Designing a minibinder against an HPt domain-containing protein

Our target is an HPt domain-containing protein from Bacteroidota, with this sequence: MGYRYLNADWVAMMSQDDRELLQDLYNLFSEQCGRLTEFLAQIPKTPPIDSQAANALADLLHKTRGSASSLGIQHIPDAMRALEAEVRSGAAWDSVVSTLHALHSQLNEALGEFRNYIEAQAGR

We start from a minibinder of 66 residues: MEEIEELDDDDDDFDRLKALYDLFENRLEEVKKSGNSSGKSEIKALKKILKKFRKKLKKILKKRKQ

Here is the predicted structure of the unmutated complex.
Amino acid sequence: MGYRYLNADWVAMMSQDDRELLQDLYNLFSEQCGRLTEFLAQIPKTPPIDSQAANALADLLHKTRGSASSLGIQHIPDAMRALEAEVRSGAAWDSVVSTLHALHSQLNEALGEFRNYIEAQAGR
Amino acid sequence: MEEIEELDDDDDDFDRLKALYDLFENRLEEVKKSGNSSGKSEIKALKKILKKFRKKLKKILKKRKQ
């Protein structure tokens, strides 16, 4: 069974059959991704972005990219790095929001893969 | 039987585990500063992860000195 985003070999090495550690890593990754979800929920109700919102988004992308990359999530971190650079350089907000929605969808898929990996290790 | 260790991957594993350790340590400090009551469970989880990663990092360093 192959994953699109999750590097199963890295996760297995990192967790070393420690199910509690694996669950803790999932929970923290999920919480980090949830911060991005909450940011997206606020965007539809705000007028055109100000610099404070742009800086907050850039910081969220940076932290989420670091978390995803370190946990062995593939492809998404490169796209997050590119979006972070666009945000910091003042790219058009419509383009940023469109890309952010796509990345958010991919992150949710990666979370699902991580959850499926955990459930497979539990033997249920 | 054979004692095949994951030595060839240890440097890569160390760098990745160290990056995770630093990320979670920074996150722990942020949550502590917020003082939010909902952050207590996150602090507990982060401390557990940091402890386990610290143990794994020390084990890799000991292998390097041997």

The site on the target is mostly helical. It offers hydrophobic side chains such as W10, M13, M14, L21, L25 and L28, acidic ones such as D18, E20 and D24, and the basic R35 and K63, along with the polar Q32 and the small G66, S67 and S70.

Every structure and outcome here is computed, and none is measured. Each trial makes one mutation in the working design, the best binder so far, and is judged against it.

Let's begin with F24H, in the binder's first helix. This binder is predicted to bind about as strongly as the working design. With phenylalanine, the starting design has no reliable placement on the target. The more polar histidine only grazes the target's L25 and L28, which is apparently too little to matter, so F24 stays.

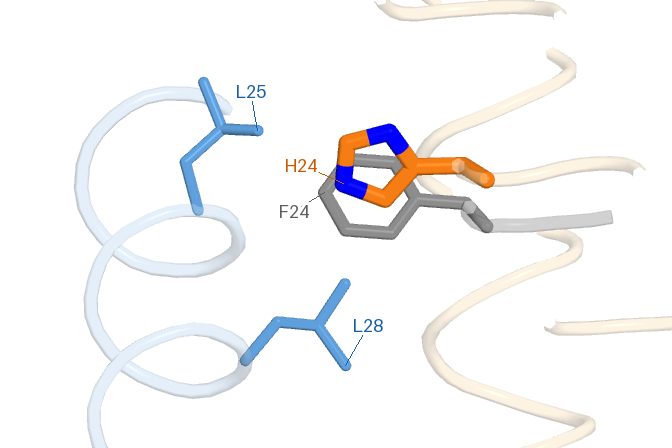
F24H near target residues L25 and L28, with the old side chain in gray, the new one in orange and the target's residues in blue. Each close-up shows one of several predicted models, with close polar atoms joined by dashes; only those that persist from model to model count as bonds in the text.

With K56V, in the second helix, the modelled complex is about as stable as before. A long, positive side chain becomes a short, hydrophobic one, but neither version settles into a trustworthy position, so we have no contacts to compare. We keep K56.

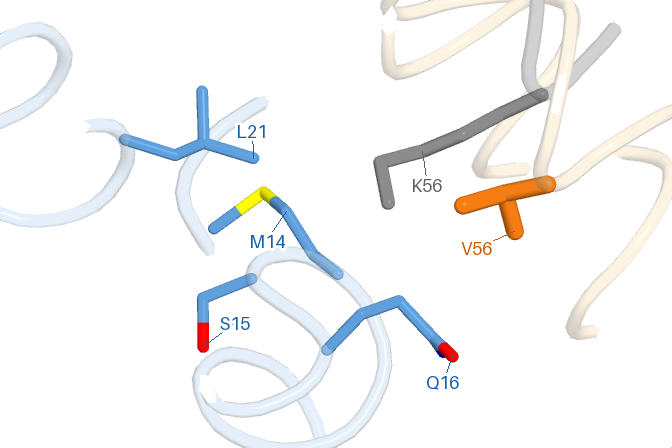
K56V, shown with target residues M14, S15, Q16 and L21.

On this prediction, R16Y would make binding weaker. It trades a positive charge on the first helix for an aromatic ring. The binder's position is uncertain both before and after, so contacts cannot explain the loss, and R16 remains.

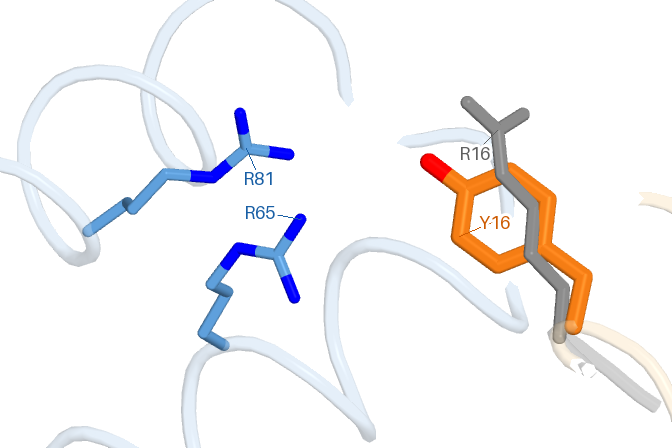
R16Y with target residues R65 and R81, the old binder overlaid on the new pose.

Our calculations indicate that F24W is roughly neutral toward complex formation. Tryptophan offers a larger aromatic surface than phenylalanine at this first-helix position, yet the binder still finds no definite seat on the target. The mutation is not carried forward.

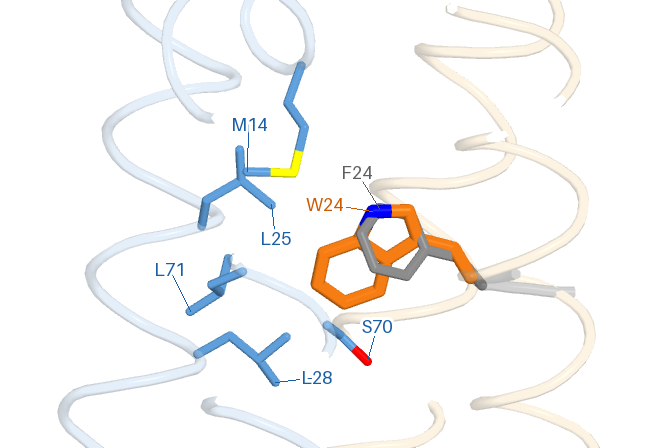
F24W with target residues M14, L25, L28, S70 and L71, the old binder overlaid on the new pose.

Compared with the working design, the binder carrying E6R shows essentially no change in predicted affinity. This reverses a charge near the start of the first helix. The glutamate has no dependable contacts to lose and the arginine makes no lasting ones, so we leave E6 alone.

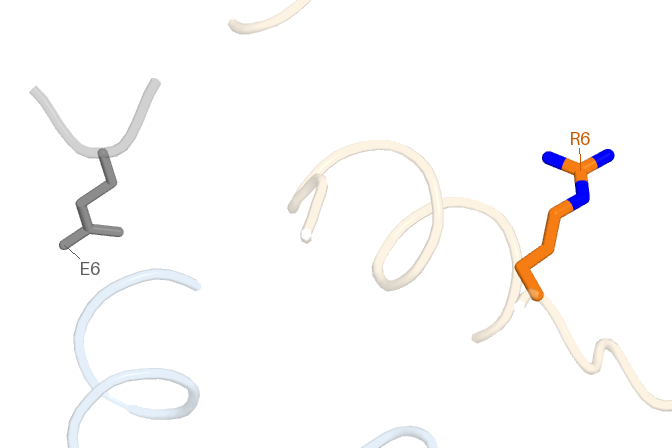
E6R, the old binder overlaid on the new pose, with no target residue near enough to draw.

With K52W applied, binding is expected to be reduced. A flexible, charged residue on the second helix gives way to a bulky aromatic one. Neither binder can be placed with confidence, which leaves the cause open, and we retain the lysine.

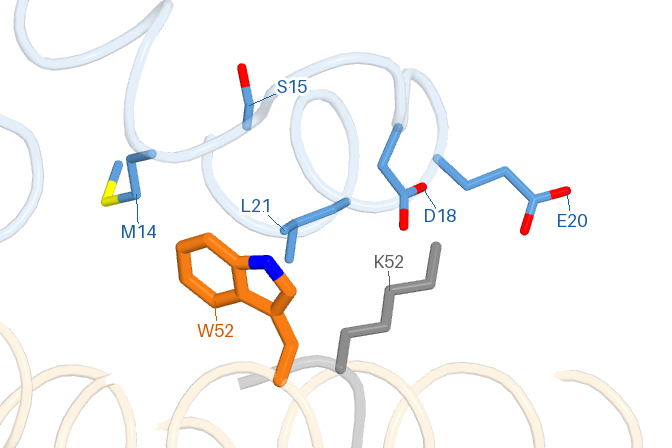
K52W, shown with target residues M14, S15, D18, E20 and L21.

At the same position we evaluate K52N. This binder is predicted to bind more weakly than the working design, and again neither has a reliable placement. Asparagine and tryptophan are very different, but both remove a positive charge, so we might infer that the charge is useful. K52 stays.

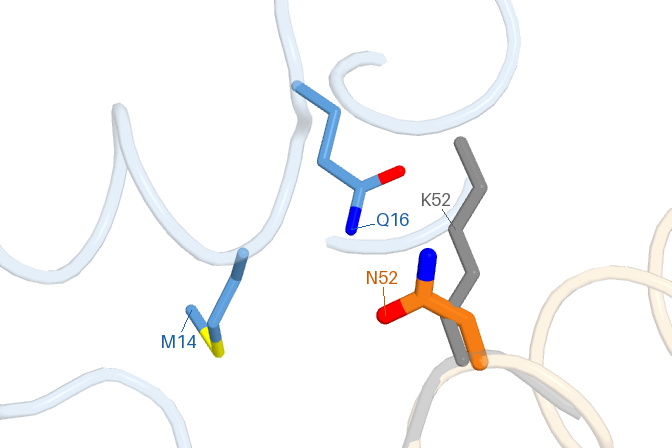
K52N with target residues M14 and Q16, the old binder overlaid on the new pose.

Owing to E42F, the modelled complex weakens. The mutation puts a hydrophobic ring in place of a carboxylate on the second helix. With the docking unresolved for both versions, we cannot tie the loss to any particular contact, and the glutamate is kept.

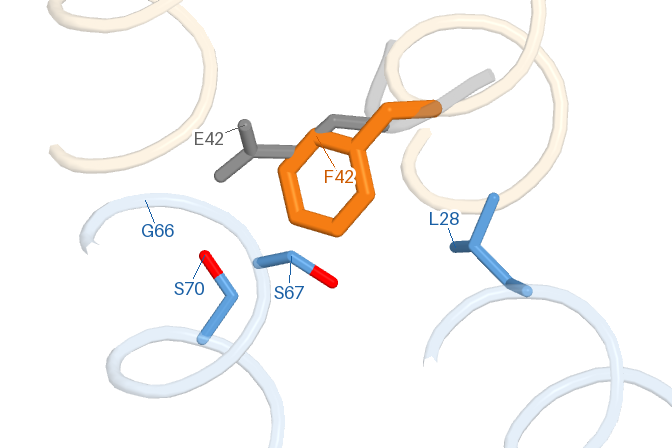
E42F with target residues L28, G66, S67 and S70, the old binder overlaid on the new pose.

On this prediction, L23F would make binding much stronger. With leucine at this first-helix position the binder has no settled placement, whereas with phenylalanine it has one, and the ring lies against the target's G66 and S70. Glycine has no side chain and serine only a small one, so they leave a shallow patch on the helix surface. A broad, flat ring plausibly covers that patch better than a branched leucine does. L23F joins the working design.

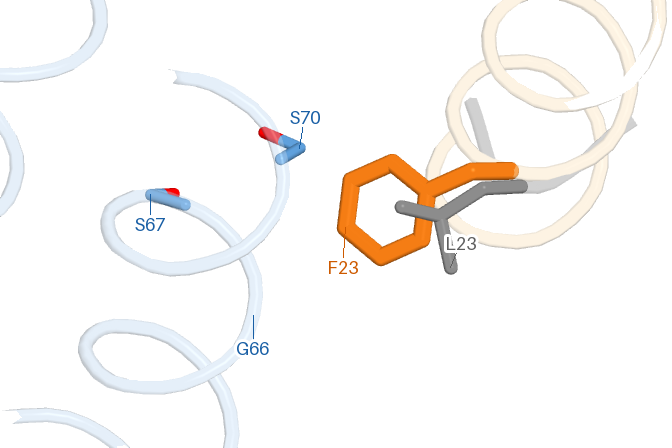
L23F with target residues G66, S67 and S70, the old binder overlaid on the new pose.

Our calculations indicate that D9F strongly disfavors complex formation. Neither residue at this first-helix position holds a steady contact with the target, and the losses appear elsewhere. The binder's R16 leaves the target's W10, its K48 loses a salt bridge to the target's E20, and its I49 comes away from the target's D24. The effect seems indirect, perhaps a shift in how the helices sit. We keep D9.

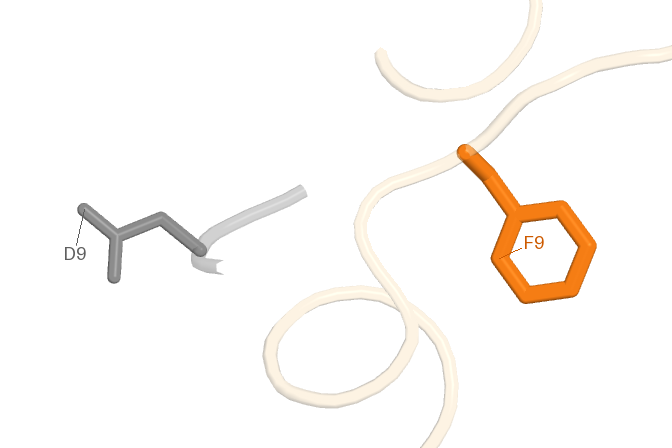
D9F, the old binder overlaid on the new pose, with no target residue within drawing range.

Compared with the working design, the binder carrying F24V shows a large loss of predicted affinity. Phenylalanine rests against the target's L25, while valine only brushes L28. The binder's R16 also loses the target's M13, and its L17 and K56 lose the target's Q16, although its D13 picks up M13. Valine is probably too short to fill this space. Histidine and tryptophan made little difference here, but those trials had no settled interface to disturb. F24 stays.

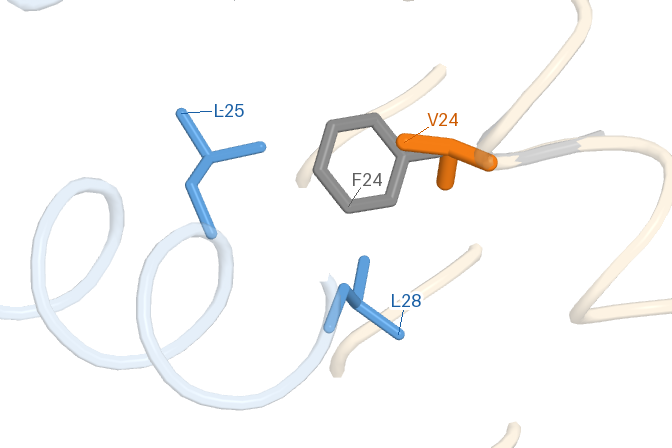
F24V with target residues L25 and L28, the old binder overlaid on the new pose.

With R27G applied, binding is expected to be roughly maintained. Removing this first-helix side chain costs a hydrogen bond to the target's S67, and glycine supplies no stable contact in its place. Meanwhile the binder's E42 gains a salt bridge with the target's K63, so the two changes may offset each other. The working design keeps R27.

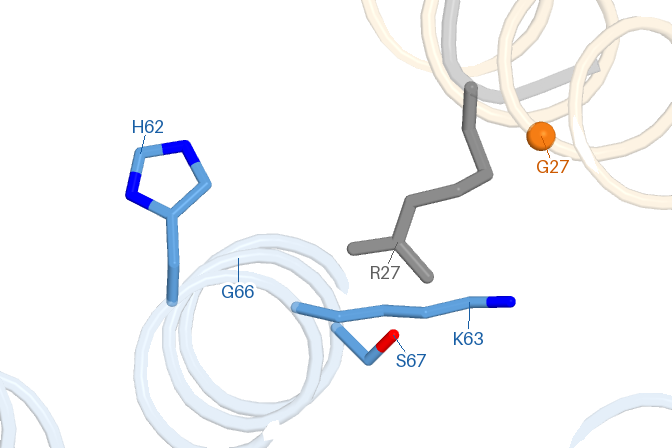
R27G, shown with target residues H62, K63, G66 and S67.

Now we evaluate E42I. This binder is predicted to bind far more weakly than the working design. The glutamate forms a salt bridge with the target's R35, whereas isoleucine makes only glancing contact with the target's L28, E31 and R35. It appears to give up a charge pair without earning real hydrophobic packing in return, and we set it aside.

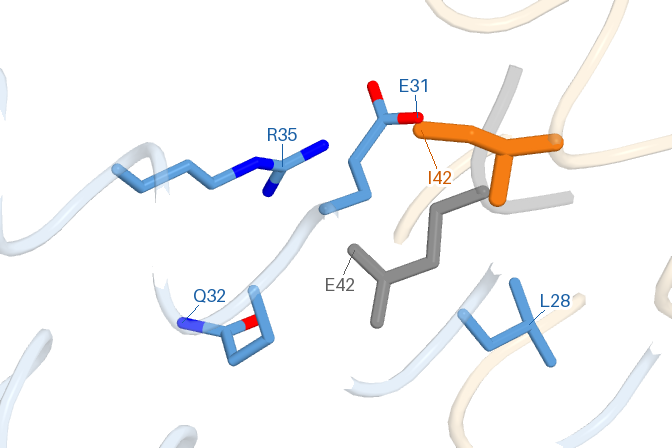
E42I, shown with target residues L28, E31, Q32 and R35.

Owing to E42L, the modelled complex weakens sharply. Leucine cannot form the salt bridge to the target's R35, and the binder no longer has a convincing placement at all. Phenylalanine, isoleucine and leucine have all done worse than glutamate, which suggests that this position needs its charge more than any hydrophobic shape. E42 remains.

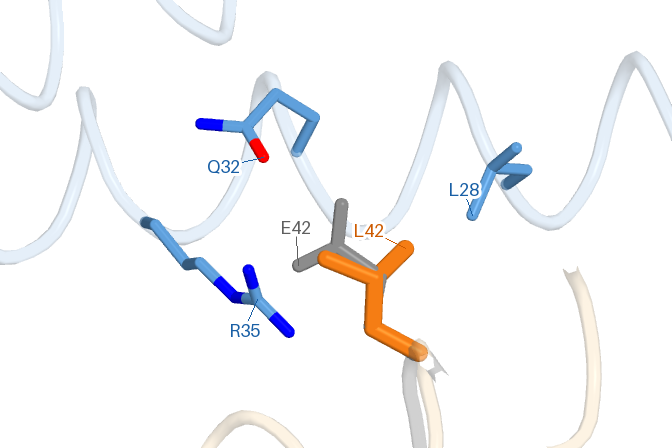
E42L with target residues L28, Q32 and R35, the variant overlaid on the earlier design's pose.

On this prediction, L17I would make binding little different. Leucine, on the first helix, nestles against the target's M13, M14 and Q16, and isoleucine keeps only M13. Elsewhere, the binder's K56 gains a hydrogen bond to the backbone of the target's S15 and stops leaning on the target's D18. The new bond may compensate for the lost packing, but with no net gain we keep L17.

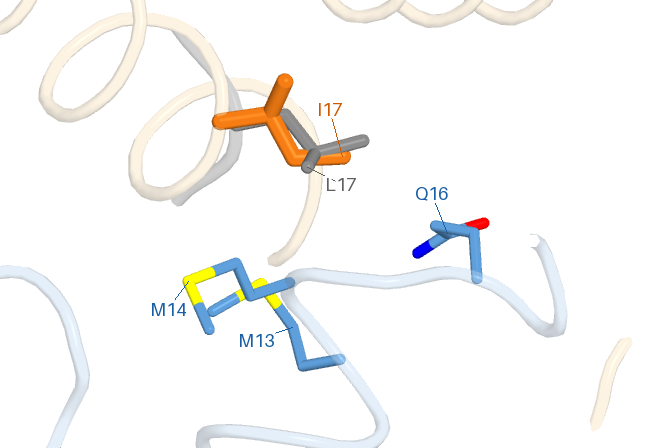
L17I, shown with target residues M13, M14 and Q16.

Our calculations indicate that A45L favors complex formation. From the second helix, alanine's methyl group scarcely reaches the target's L28. Leucine extends far enough to press against L28 and also the target's D24 and N27. The likely benefit is that it fills a gap and buries more surface, with a side chain that is still comfortable in a helix. A45L is carried forward alongside L23F.

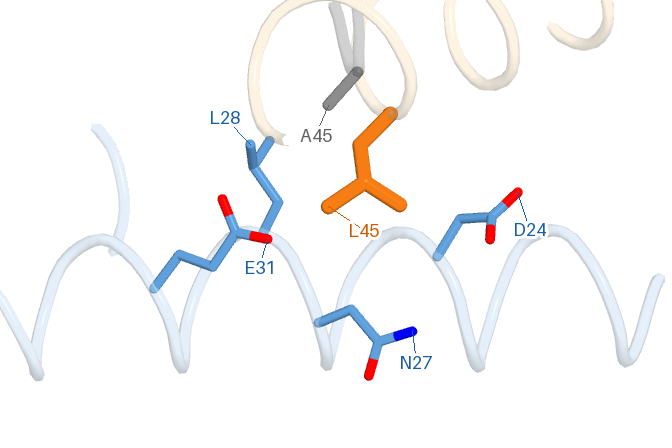
A45L, shown with target residues D24, N27, L28 and E31.

Compared with the working design, the binder carrying L20A shows a large loss of predicted affinity. This first-helix leucine spans the target's W10, M14 and S70, and alanine reaches only S70. The binder's R16, F23 and R27 also lose contacts with the target's M13, S70 and K63 backbone, respectively.

The binder's E30 gains a salt bridge with the target's K63, but like charges now meet: binder R27 approaches target R35, and binder E42 approaches target E31. We can infer that leucine acts as an anchor that keeps its neighbors aligned, and it stays.

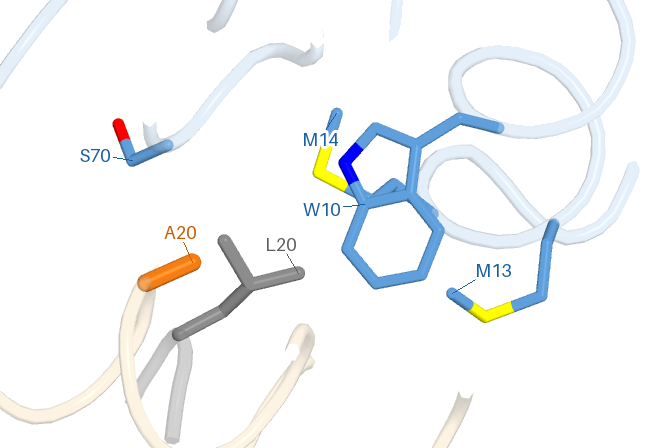
L20A, shown with target residues W10, M13, M14 and S70.

With R27Q applied, binding is expected to be enhanced. In the current working design, arginine hydrogen-bonds to the target's Q32 and S67, and it lies along the target's K63 while bonding to its backbone. Glutamine gives up K63 but keeps the bonds to Q32 and S67. The binder's E42 then gains a hydrogen bond to Q32 and a salt bridge with K63.

Recall that glycine here also allowed that salt bridge, but lost the bond to S67 and came out even. A reasonable reading is that removing arginine frees K63 to pair with E42, and glutamine does this while preserving the hydrogen bonds. R27Q is kept.

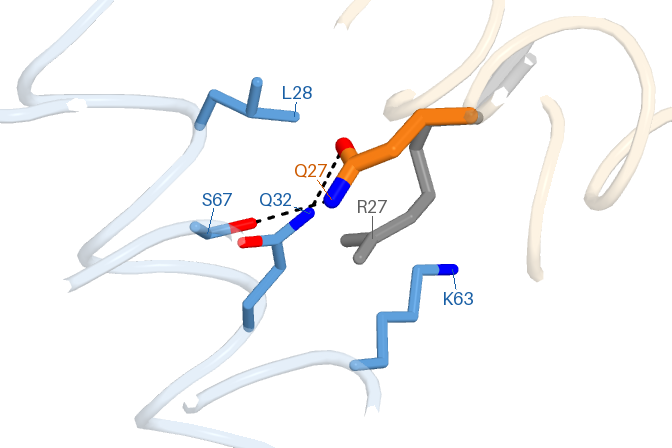
R27Q, shown with target residues L28, Q32, K63 and S67.

The best design overall carries L23F, A45L and R27Q: MEEIEELDDDDDDFDRLKALYDFFENQLEEVKKSGNSSGKSEIKLLKKILKKFRKKLKKILKKRKQ

It is predicted to bind far better than the starting design, and its interface is modelled with confidence.

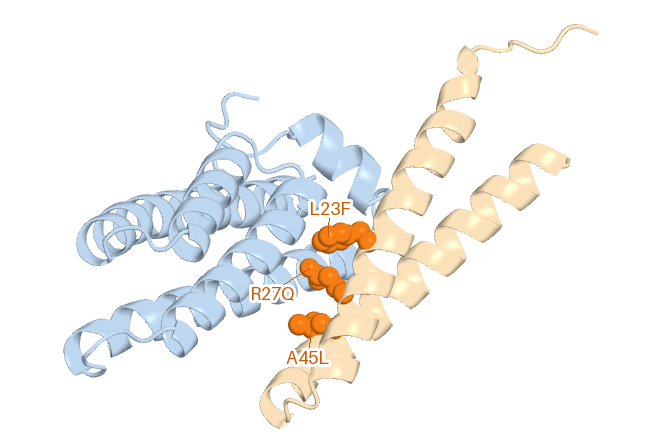
The whole final complex, with the target in pale blue, the binder in pale orange and the side chains that differ from the start as orange spheres.

So what does this target want from a binder? On the first helix, the predictions favor an aromatic ring at position 23 over the target's G66, S67 and S70, supported by substantial hydrophobic side chains at 20 and 24. The binder's L20 covers the target's W10 and M14, and its F24 meets the target's L25 and L28. The binder's R16 and L17 extend this surface around the target's M13, with isoleucine tolerated at 17. At 27, the favored residue is a neutral hydrogen-bonding one that reaches the target's Q32 and S67.

On the second helix, the predictions favor glutamate at 42, paired with the target's R35 and K63, and leucine over alanine at 45. The binder's L46, I49 and F53 continue the hydrophobic face, although no trial tests them. Its lysines at 48, 52 and 56 complement the target's acidic D18, E20 and D24, a view that rests mainly on the final model, since 52 and 56 are varied only before the binder has a settled position.

The predictions argue against shrinking the side chains at 20 and 24, putting a hydrophobic residue at 42 and, more tentatively, removing the positive charge at 16 or 52. They also caution against assuming that a position outside the interface is free to change, because D9F makes no steady contact with the target and still costs a great deal of predicted binding.